A glutamate on one helix of the target, a helix-turn-helix transcriptional regulator, stood out in this site: a tyrosine and an arginine of the nanobody met its side chain, while another arginine reached its backbone.

Target sequence: MPIIVDIDVMLAKRKMPVGVLAEKVGITPANLAVLKNGRAKAVRFTTLEALCEVLECQPGDLLRWESADRSHTATPSAGGPHPAVPSTQPTPLES

Starting nanobody: DVQLQASGGGSVQAGGSLRLSCVASQNIDNFFLMGWYRQVPGSQRERVALISNKRTSYAGSVEGRFTISRDNAKNSIYLQMNNLKPEDSAVYYCRAWGDDSYWGQGTQVTVSS

Predicted complex (target, then binder):
Amino acid sequence: MPIIVDIDVMLAKRKMPVGVLAEKVGITPANLAVLKNGRAKAVRFTTLEALCEVLECQPGDLLRWESADRSHTATPSAGGPHPAVPSTQPTPLES
Amino acid sequence: DVQLQASGGGSVQAGGSLRLSCVASQNIDNFFLMGWYRQVPGSQRERVALISNKRTSYAGSVEGRFTISRDNAKNSIYLQMNNLKPEDSAVYYCRAWGDDSYWGQGTQVTVSS
């Protein structure tokens, strides 16, 4: 399972066009698009810091990981001692 | 090594103005983003203003009163602070992002009511 990039969620929350984000951070629109669309192989920590400053968020708001877990059922366990990382997709993945 | 030298702080009455300067030890074209932060004792540093080669950004509390600018020839950024309020009193730090991120030493701003 890849790392999922949620920059679009923060752009929506801030009502900020992607081109404006690229300009405010100081990176090219092409580089931002590669990152935003999940095609980047890496991101510099300094770029991640700058995104967090401009979008007023934490790194965890921009990045998450989802495991490929076929035993995962409908919902994350609520109220359990150590629930799995809250999933944005409660539906089990099909292989 | 990168050094950032902030200056221009001081004491001023509310409604007054100050201009901060931050001089970098290298060409600021090497940084994709620079900015100003401030800190009141006991609190975390908060973002005040950011500047890239294309755009500026401001915290809501200072928008319309503060202006960040850069002068590539002088390897400097500036913060023009107008209509100062007592809540603007803080130590102000400059910051730069490039291959790494860097902080300058602070300069104290004190605004009396």

With residues numbered sequentially along each chain, that glutamate was Glu53, and its partners were the binder's Tyr37, Arg95 and Arg47, respectively. The binder's CDR1 lay against the target's Val25, Thr46 and Ala50. CDR2 faced the helix bearing Glu23 and Lys24, and CDR3 reached Arg44, Thr46 and Glu49.

All structures and changes in binding described here were computed, not measured. Each mutant was built from and compared with the reference, the best design up to that point, which at first was the starting nanobody.

## Mutant 1: Gly98 and Ser101

The binder was changed at two CDR3 positions, glycine 98 to valine and serine 101 to asparagine, and a large impairment of binding was predicted. Gly98 had hydrogen-bonded through its backbone to the target's Thr46, and Ser101 had bonded to the target's Glu49. The mutant could not be placed reliably, and neither substitution could be singled out as the cause.

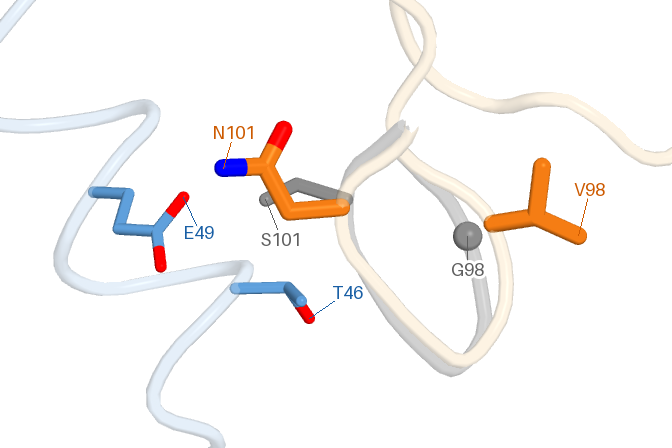
Glycine 98 to valine and serine 101 to asparagine, overlaid on the reference pose near target Thr46 and Glu49, with old side chains gray, new ones orange and target residues blue. Each close-up shows one of several predicted models, with close polar atoms joined by dashes; only those that persist from model to model count as bonds in the text.

## Mutant 2: Leu50

In this binder, leucine 50 to alanine sharply reduced predicted binding. The CDR2 leucine had only grazed the target's Glu53 and Val54, yet with alanine the binding mode became uncertain. Such light contact did not explain the loss; the leucine may have supported neighboring binder side chains.

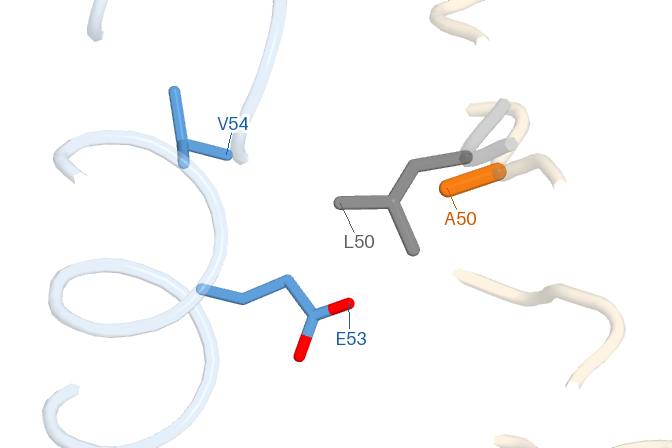
Leucine 50 to alanine, with target Glu53 and Val54.

## Mutant 3: Leu33

Taken on its own, leucine 33 to isoleucine appeared to disfavor predicted binding strongly. This CDR1 leucine had rested against the target's Ala50, and no dependable arrangement emerged with its isomer. Isoleucine is just as hydrophobic but branches closer to the backbone, which suggested that shape mattered here.

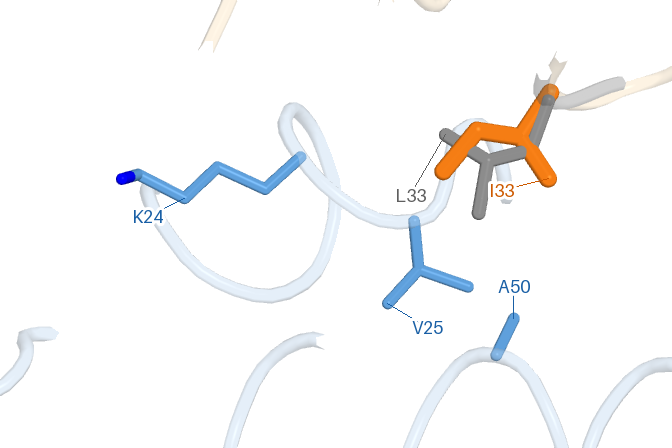
Leucine 33 to isoleucine, with target Lys24, Val25 and Ala50.

## Mutant 4: Phe32

With phenylalanine 32 to tyrosine in the mutant, the reference was expected to be the better binder by far. The CDR1 ring had nestled against the target's Val25, Thr46 and Ala50, whereas the mutant's position was unresolved. A hydroxyl needs both room and a hydrogen-bond partner, and this largely nonpolar patch may have denied it either.

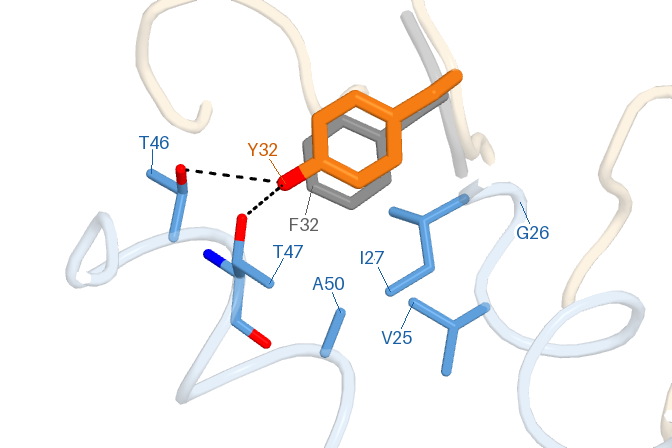
Phenylalanine 32 to tyrosine, with target Val25, Gly26, Ile27, Thr46, Thr47 and Ala50.

## Mutant 5: Gly98

For glycine 98 to tyrosine, predicted affinity was much lower than that of the reference. The backbone bond to the target's Thr46 gave way to an ill-defined complex. Glycine can adopt backbone angles that strain other residues, so CDR3 may have needed that freedom, a reading that also fitted the earlier valine mutant.

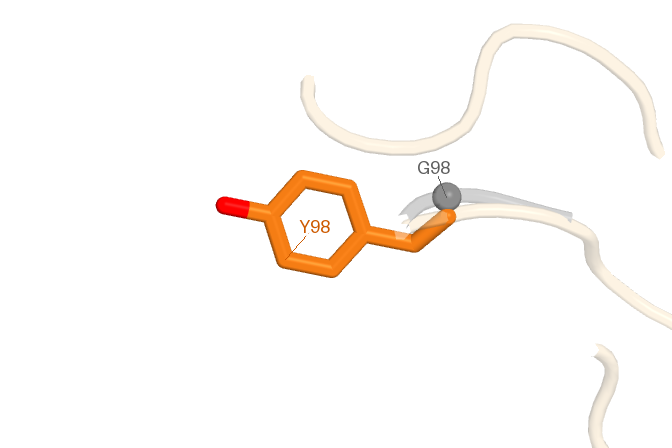
Glycine 98 to tyrosine, with no target residue close enough to be drawn.

## Mutant 6: Trp97

In the computational screen, tryptophan 97 to asparagine was predicted to weaken binding greatly. The CDR3 tryptophan had leaned on the target's Thr46 and hydrogen-bonded to its Glu49. Asparagine can also donate a hydrogen bond, but gave no trustworthy complex, hinting that the ring's bulk mattered more than its polarity.

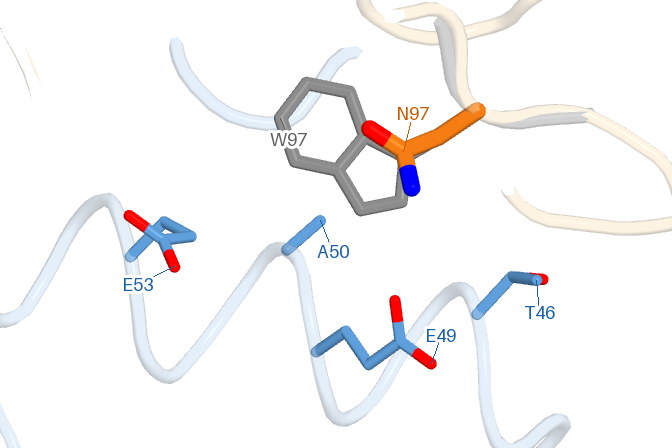
Tryptophan 97 to asparagine, overlaid on the reference pose near target Thr46, Glu49, Ala50 and Glu53.

## Mutant 7: Arg55

The next change was arginine 55 to lysine, and no net effect on binding was predicted. Both long, positive side chains extended from CDR2 along the target's Val20, Glu23 and Lys24 and formed a salt bridge with Glu23. The starting nanobody remained the reference.

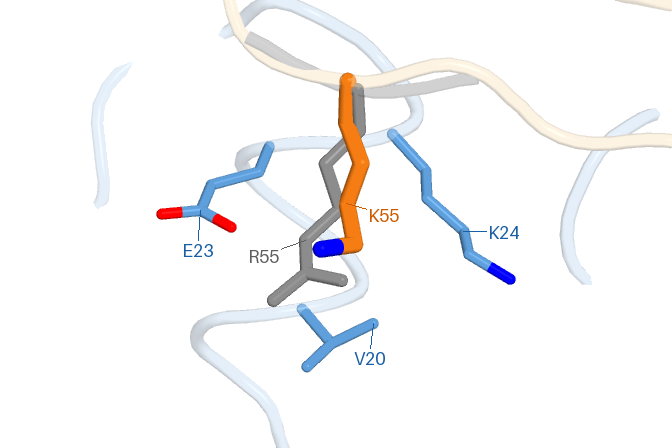
Arginine 55 to lysine, with target Val20, Glu23 and Lys24.

## Mutant 8: Arg55 and Ser57

Together, arginine 55 to alanine and serine 57 to threonine boosted predicted binding. Alanine gave up the salt bridge to the target's Glu23 and the contact with Val20, but still touched Glu23 and Lys24. Threonine, like serine, only brushed Lys24. Between the two substitutions, the binder's unchanged Thr56 gained a backbone hydrogen bond to that lysine.

CDR2 may have settled more snugly against the helix, although the credit could not be divided. This mutant became the reference.

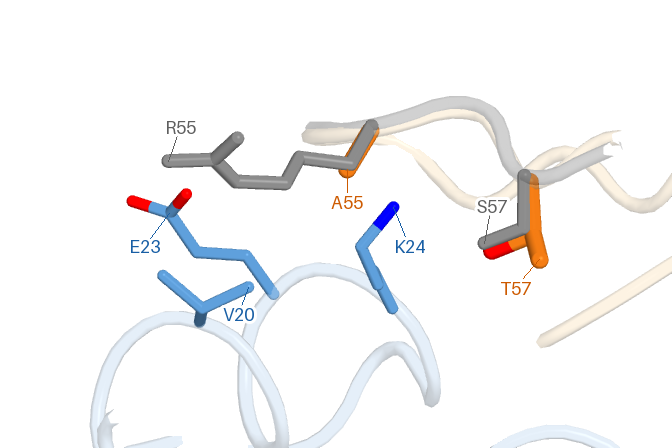
Arginine 55 to alanine and serine 57 to threonine, with target Val20, Glu23 and Lys24.

## Mutant 9: Trp97

Taken alone, tryptophan 97 to phenylalanine appeared to favor binding in the model. The contact with the target's Thr46 and the hydrogen bond to Glu49 were replaced by packing against Glu49 and Ala50. Considered alongside asparagine, this suggested that the position needed a well-fitted ring more than a hydrogen-bond donor. The new reference carried Ala55, Thr57 and Phe97.

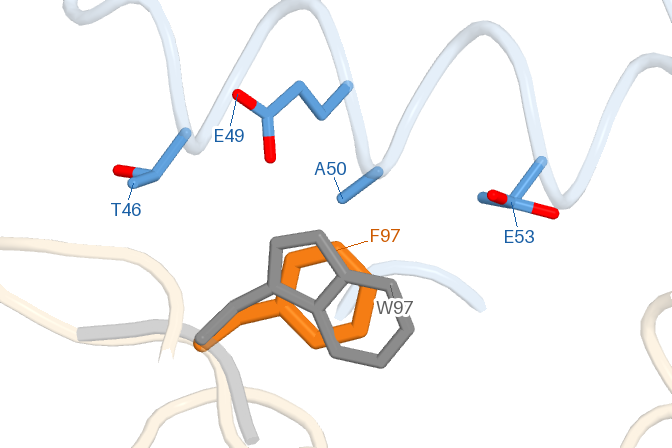
Tryptophan 97 to phenylalanine, with target Thr46, Glu49, Ala50 and Glu53.

## Mutant 10: Arg95 and Gly98

Once arginine 95 to serine and glycine 98 to tyrosine were introduced, the reference was predicted to bind far better than the mutant, whose placement was doubtful. Serine could not reproduce the arginine's salt bridges with the target's Glu49 and Glu53. However, Tyr98 had already been damaging alone, so the cost of losing the arginine remained unknown.

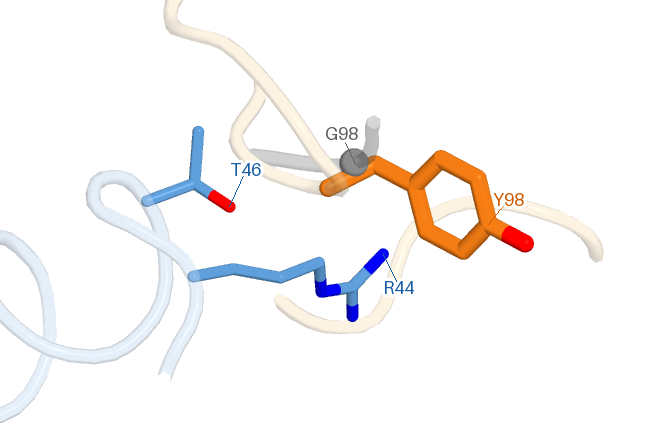
Glycine 98 to tyrosine, overlaid on the reference pose near target Arg44 and Thr46.

## Mutant 11: Leu50 and Lys54

For leucine 50 to isoleucine with lysine 54 to asparagine, computed affinity was lower than the reference's. Ile50 still skimmed the target's Glu53 and Val54, Asn54 still lay against its Glu23, and the binder's Thr57 gained a hydrogen bond to the target's Lys24. These contacts did not explain the decline. Either the altered branching or the removal of a positive charge near Glu23 could have contributed.

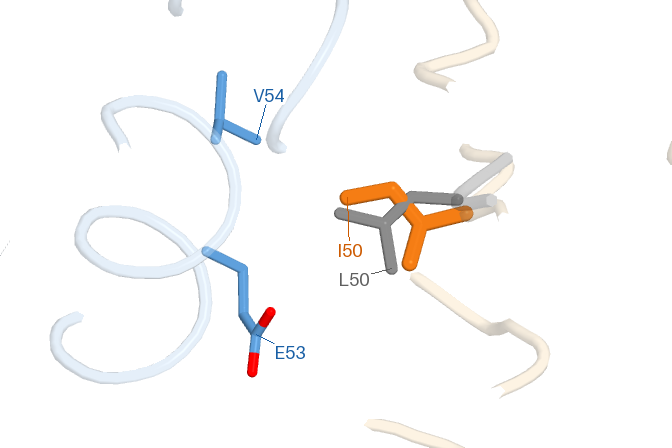
Leucine 50 to isoleucine, with target Glu53 and Val54.

## Mutant 12: Ser52 and Asp99

The pairing of serine 52 to leucine and aspartate 99 to glutamine was predicted to weaken binding severely. Ser52 in CDR2 had hydrogen-bonded to the backbone of the target's Glu23, and Asp99 in CDR3 had formed a salt bridge with the target's Arg44. The mutant lacked both the hydroxyl and the negative charge, and no reliable complex was found.

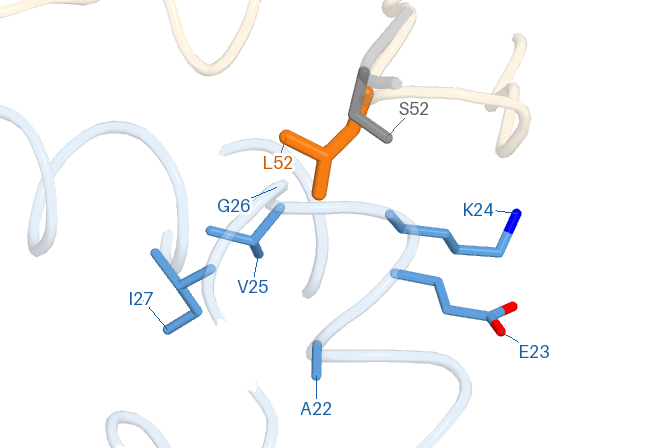
Serine 52 to leucine, overlaid on the reference pose near target Ala22 through Ile27.

## Mutant 13: Ser52

The binder received serine 52 to tyrosine, and a major impairment followed in the prediction, with no clear binding mode. Tyrosine retains a hydroxyl but holds it at the far end of a ring, probably too far out to recreate serine's bond to the backbone of the target's Glu23.

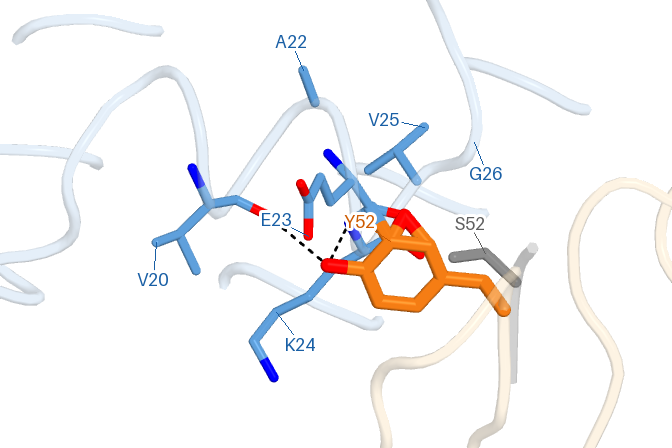
Serine 52 to tyrosine, with target Val20 and Ala22 through Gly26.

## Mutant 14: Ser52 and Gly98

Combining serine 52 to leucine with glycine 98 to aspartate reduced predicted binding drastically. The original residues had bonded to separate parts of the target, Glu23 and Thr46, and the mutant's orientation could not be established. The result agreed with a need for glycine at position 98 but did not isolate the aspartate's effect.

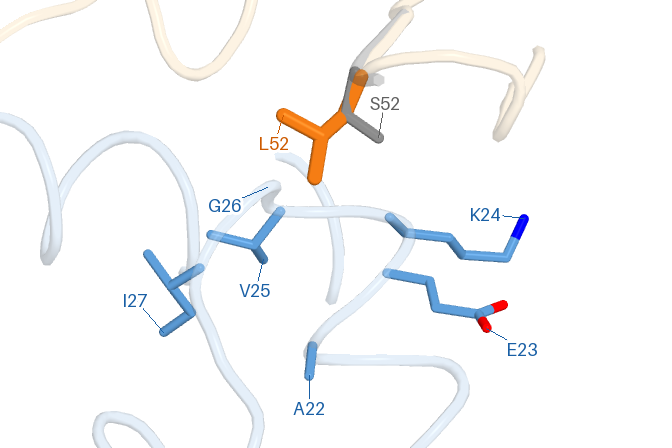
Serine 52 to leucine in this double mutant, overlaid on the reference pose near target Ala22 through Ile27.

## Mutant 15: Ser52

By itself, serine 52 to leucine appeared to disfavor computed binding heavily, again leaving the complex poorly defined. Leucine adds bulk and has no side-chain donor for the backbone of the target's Glu23. This substitution was enough to account for both double mutants containing it, so they revealed little about Gln99 or Asp98.

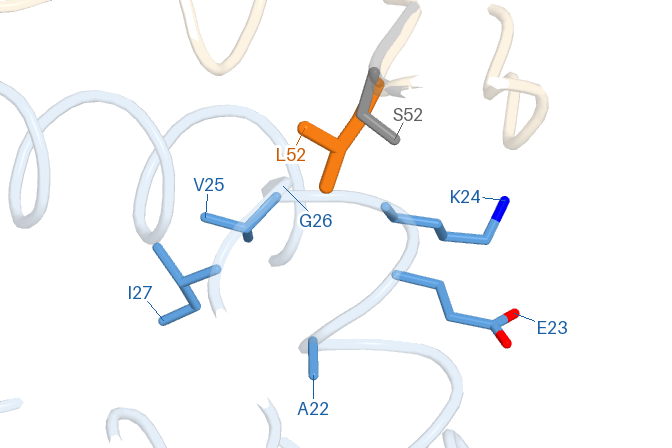
Serine 52 to leucine alone, overlaid on the reference pose near target Ala22 through Ile27.

## Mutant 16: Leu33

When leucine 33 to tryptophan was made, the reference was expected to remain much the stronger binder. Leucine had fitted against the target's Ala50, but the tryptophan mutant found no convincing placement. With isoleucine also disfavored, the space seemed to suit leucine's particular size and shape.

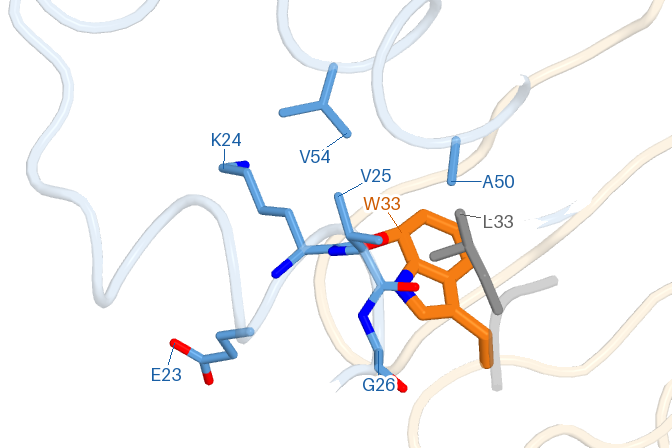
Leucine 33 to tryptophan, with target Glu23 through Gly26, Ala50 and Val54.

## Mutant 17: Thr56

For threonine 56 to isoleucine, predicted affinity was similar to the reference's. The hydrogen bond to the target's Lys24 survived, as suited an interaction made by the binder's backbone. The neighboring Thr57 also gained a bond to that lysine, without evident benefit, and the substitution was not carried forward.

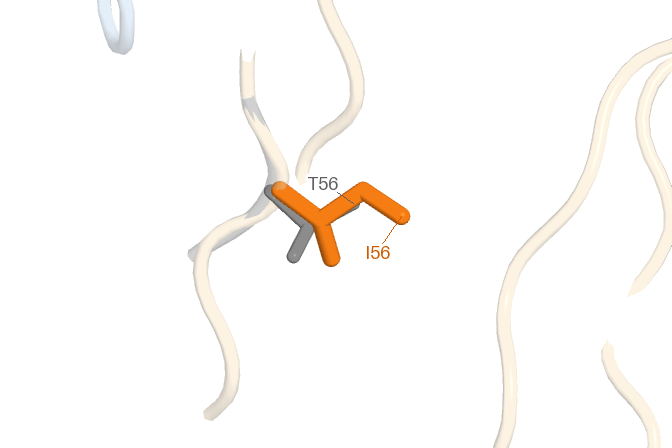
Threonine 56 to isoleucine, with no target residue near enough to be shown.

## Mutant 18: Ser52

In the screen, serine 52 to arginine was predicted to weaken binding substantially. Arginine lay against the target's Gly26 instead of bonding to the Glu23 backbone. The binder's Phe32 lost contact with the target's Val25 and Ala50 and picked up Thr47, while the binder's Lys54 left Glu23. A large residue here apparently pushed the interface out of register, which could also explain the leucine and tyrosine results.

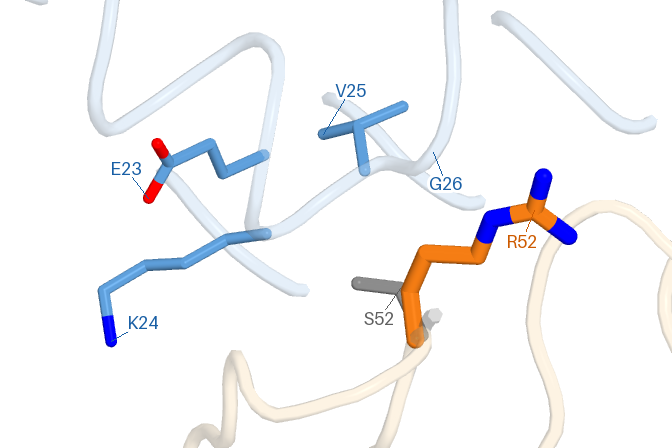
Serine 52 to arginine, with target Glu23 through Gly26.

## Mutant 19: Thr57 and Asp100

The binder was altered by threonine 57 to aspartate and aspartate 100 to serine, with no net effect on predicted binding. Asp57 turned a glancing contact with the target's Lys24 into packing and a salt bridge, but the binder's Thr56 lost its backbone bond to that lysine. Position 100 stayed at the fringe of the target's Thr46. In CDR1, Leu33 took over the target's Val25 from Phe32, which reached the target's Arg44. Gains and losses may have cancelled, and the reference stood.

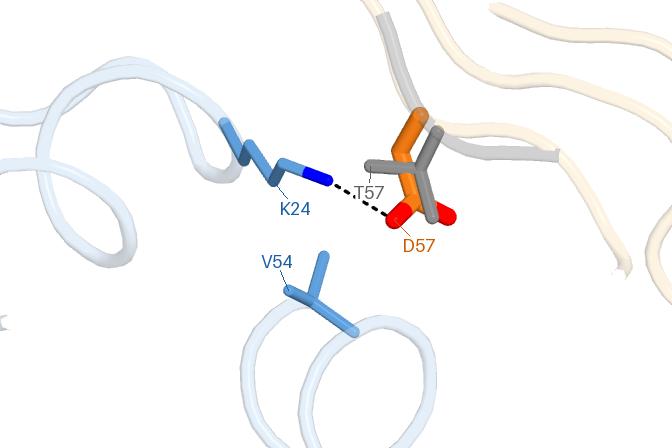
Threonine 57 to aspartate, with target Lys24 and Val54.

The best design overall was mutant 9, which carried arginine 55 to alanine, serine 57 to threonine and tryptophan 97 to phenylalanine. It was predicted to bind far better than the starting nanobody, with a confidently modelled interface.

Final nanobody: DVQLQASGGGSVQAGGSLRLSCVASQNIDNFFLMGWYRQVPGSQRERVALISNKATTYAGSVEGRFTISRDNAKNSIYLQMNNLKPEDSAVYYCRAFGDDSYWGQGTQVTVSS

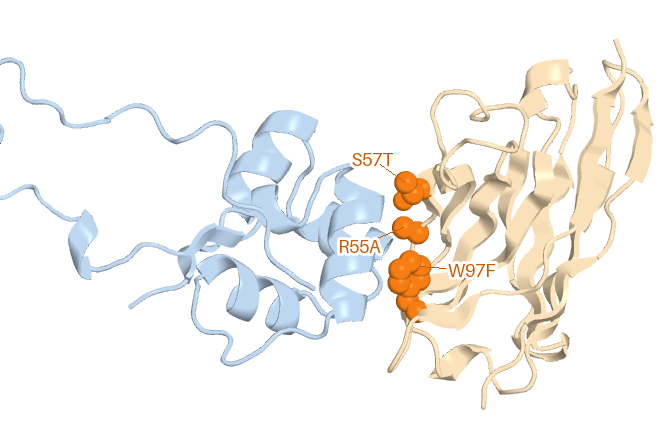
The final complex, with the target pale blue, the binder pale orange and the side chains that differ from the start as orange spheres.

The predictions favored closely fitted hydrophobic side chains around the target's Ala50: phenylalanine at binder position 32, leucine at 33 and phenylalanine at 97. They also favored keeping Leu50, a small hydrogen-bonding serine at 52 and glycine at 98. In CDR2, Ala55 with Thr57 was preferred, and position 56 accepted either threonine or isoleucine.

Around this core, the binder's Tyr37, Arg47 and Arg95 engaged the target's acidic stretch of Glu49, Glu53 and Glu56, while the binder's Asp99 paired with the target's Arg44. These partners persisted in the best model, though none was tested alone.

The predictions argued against bulk at 52 or 98, a hydroxyl on the ring at 32, reshaping 33, alanine at 50 and a small polar residue at 97. An added salt bridge or hydrogen bond at the edge was no guarantee of better predicted binding, and this target appeared to reward close fit above all.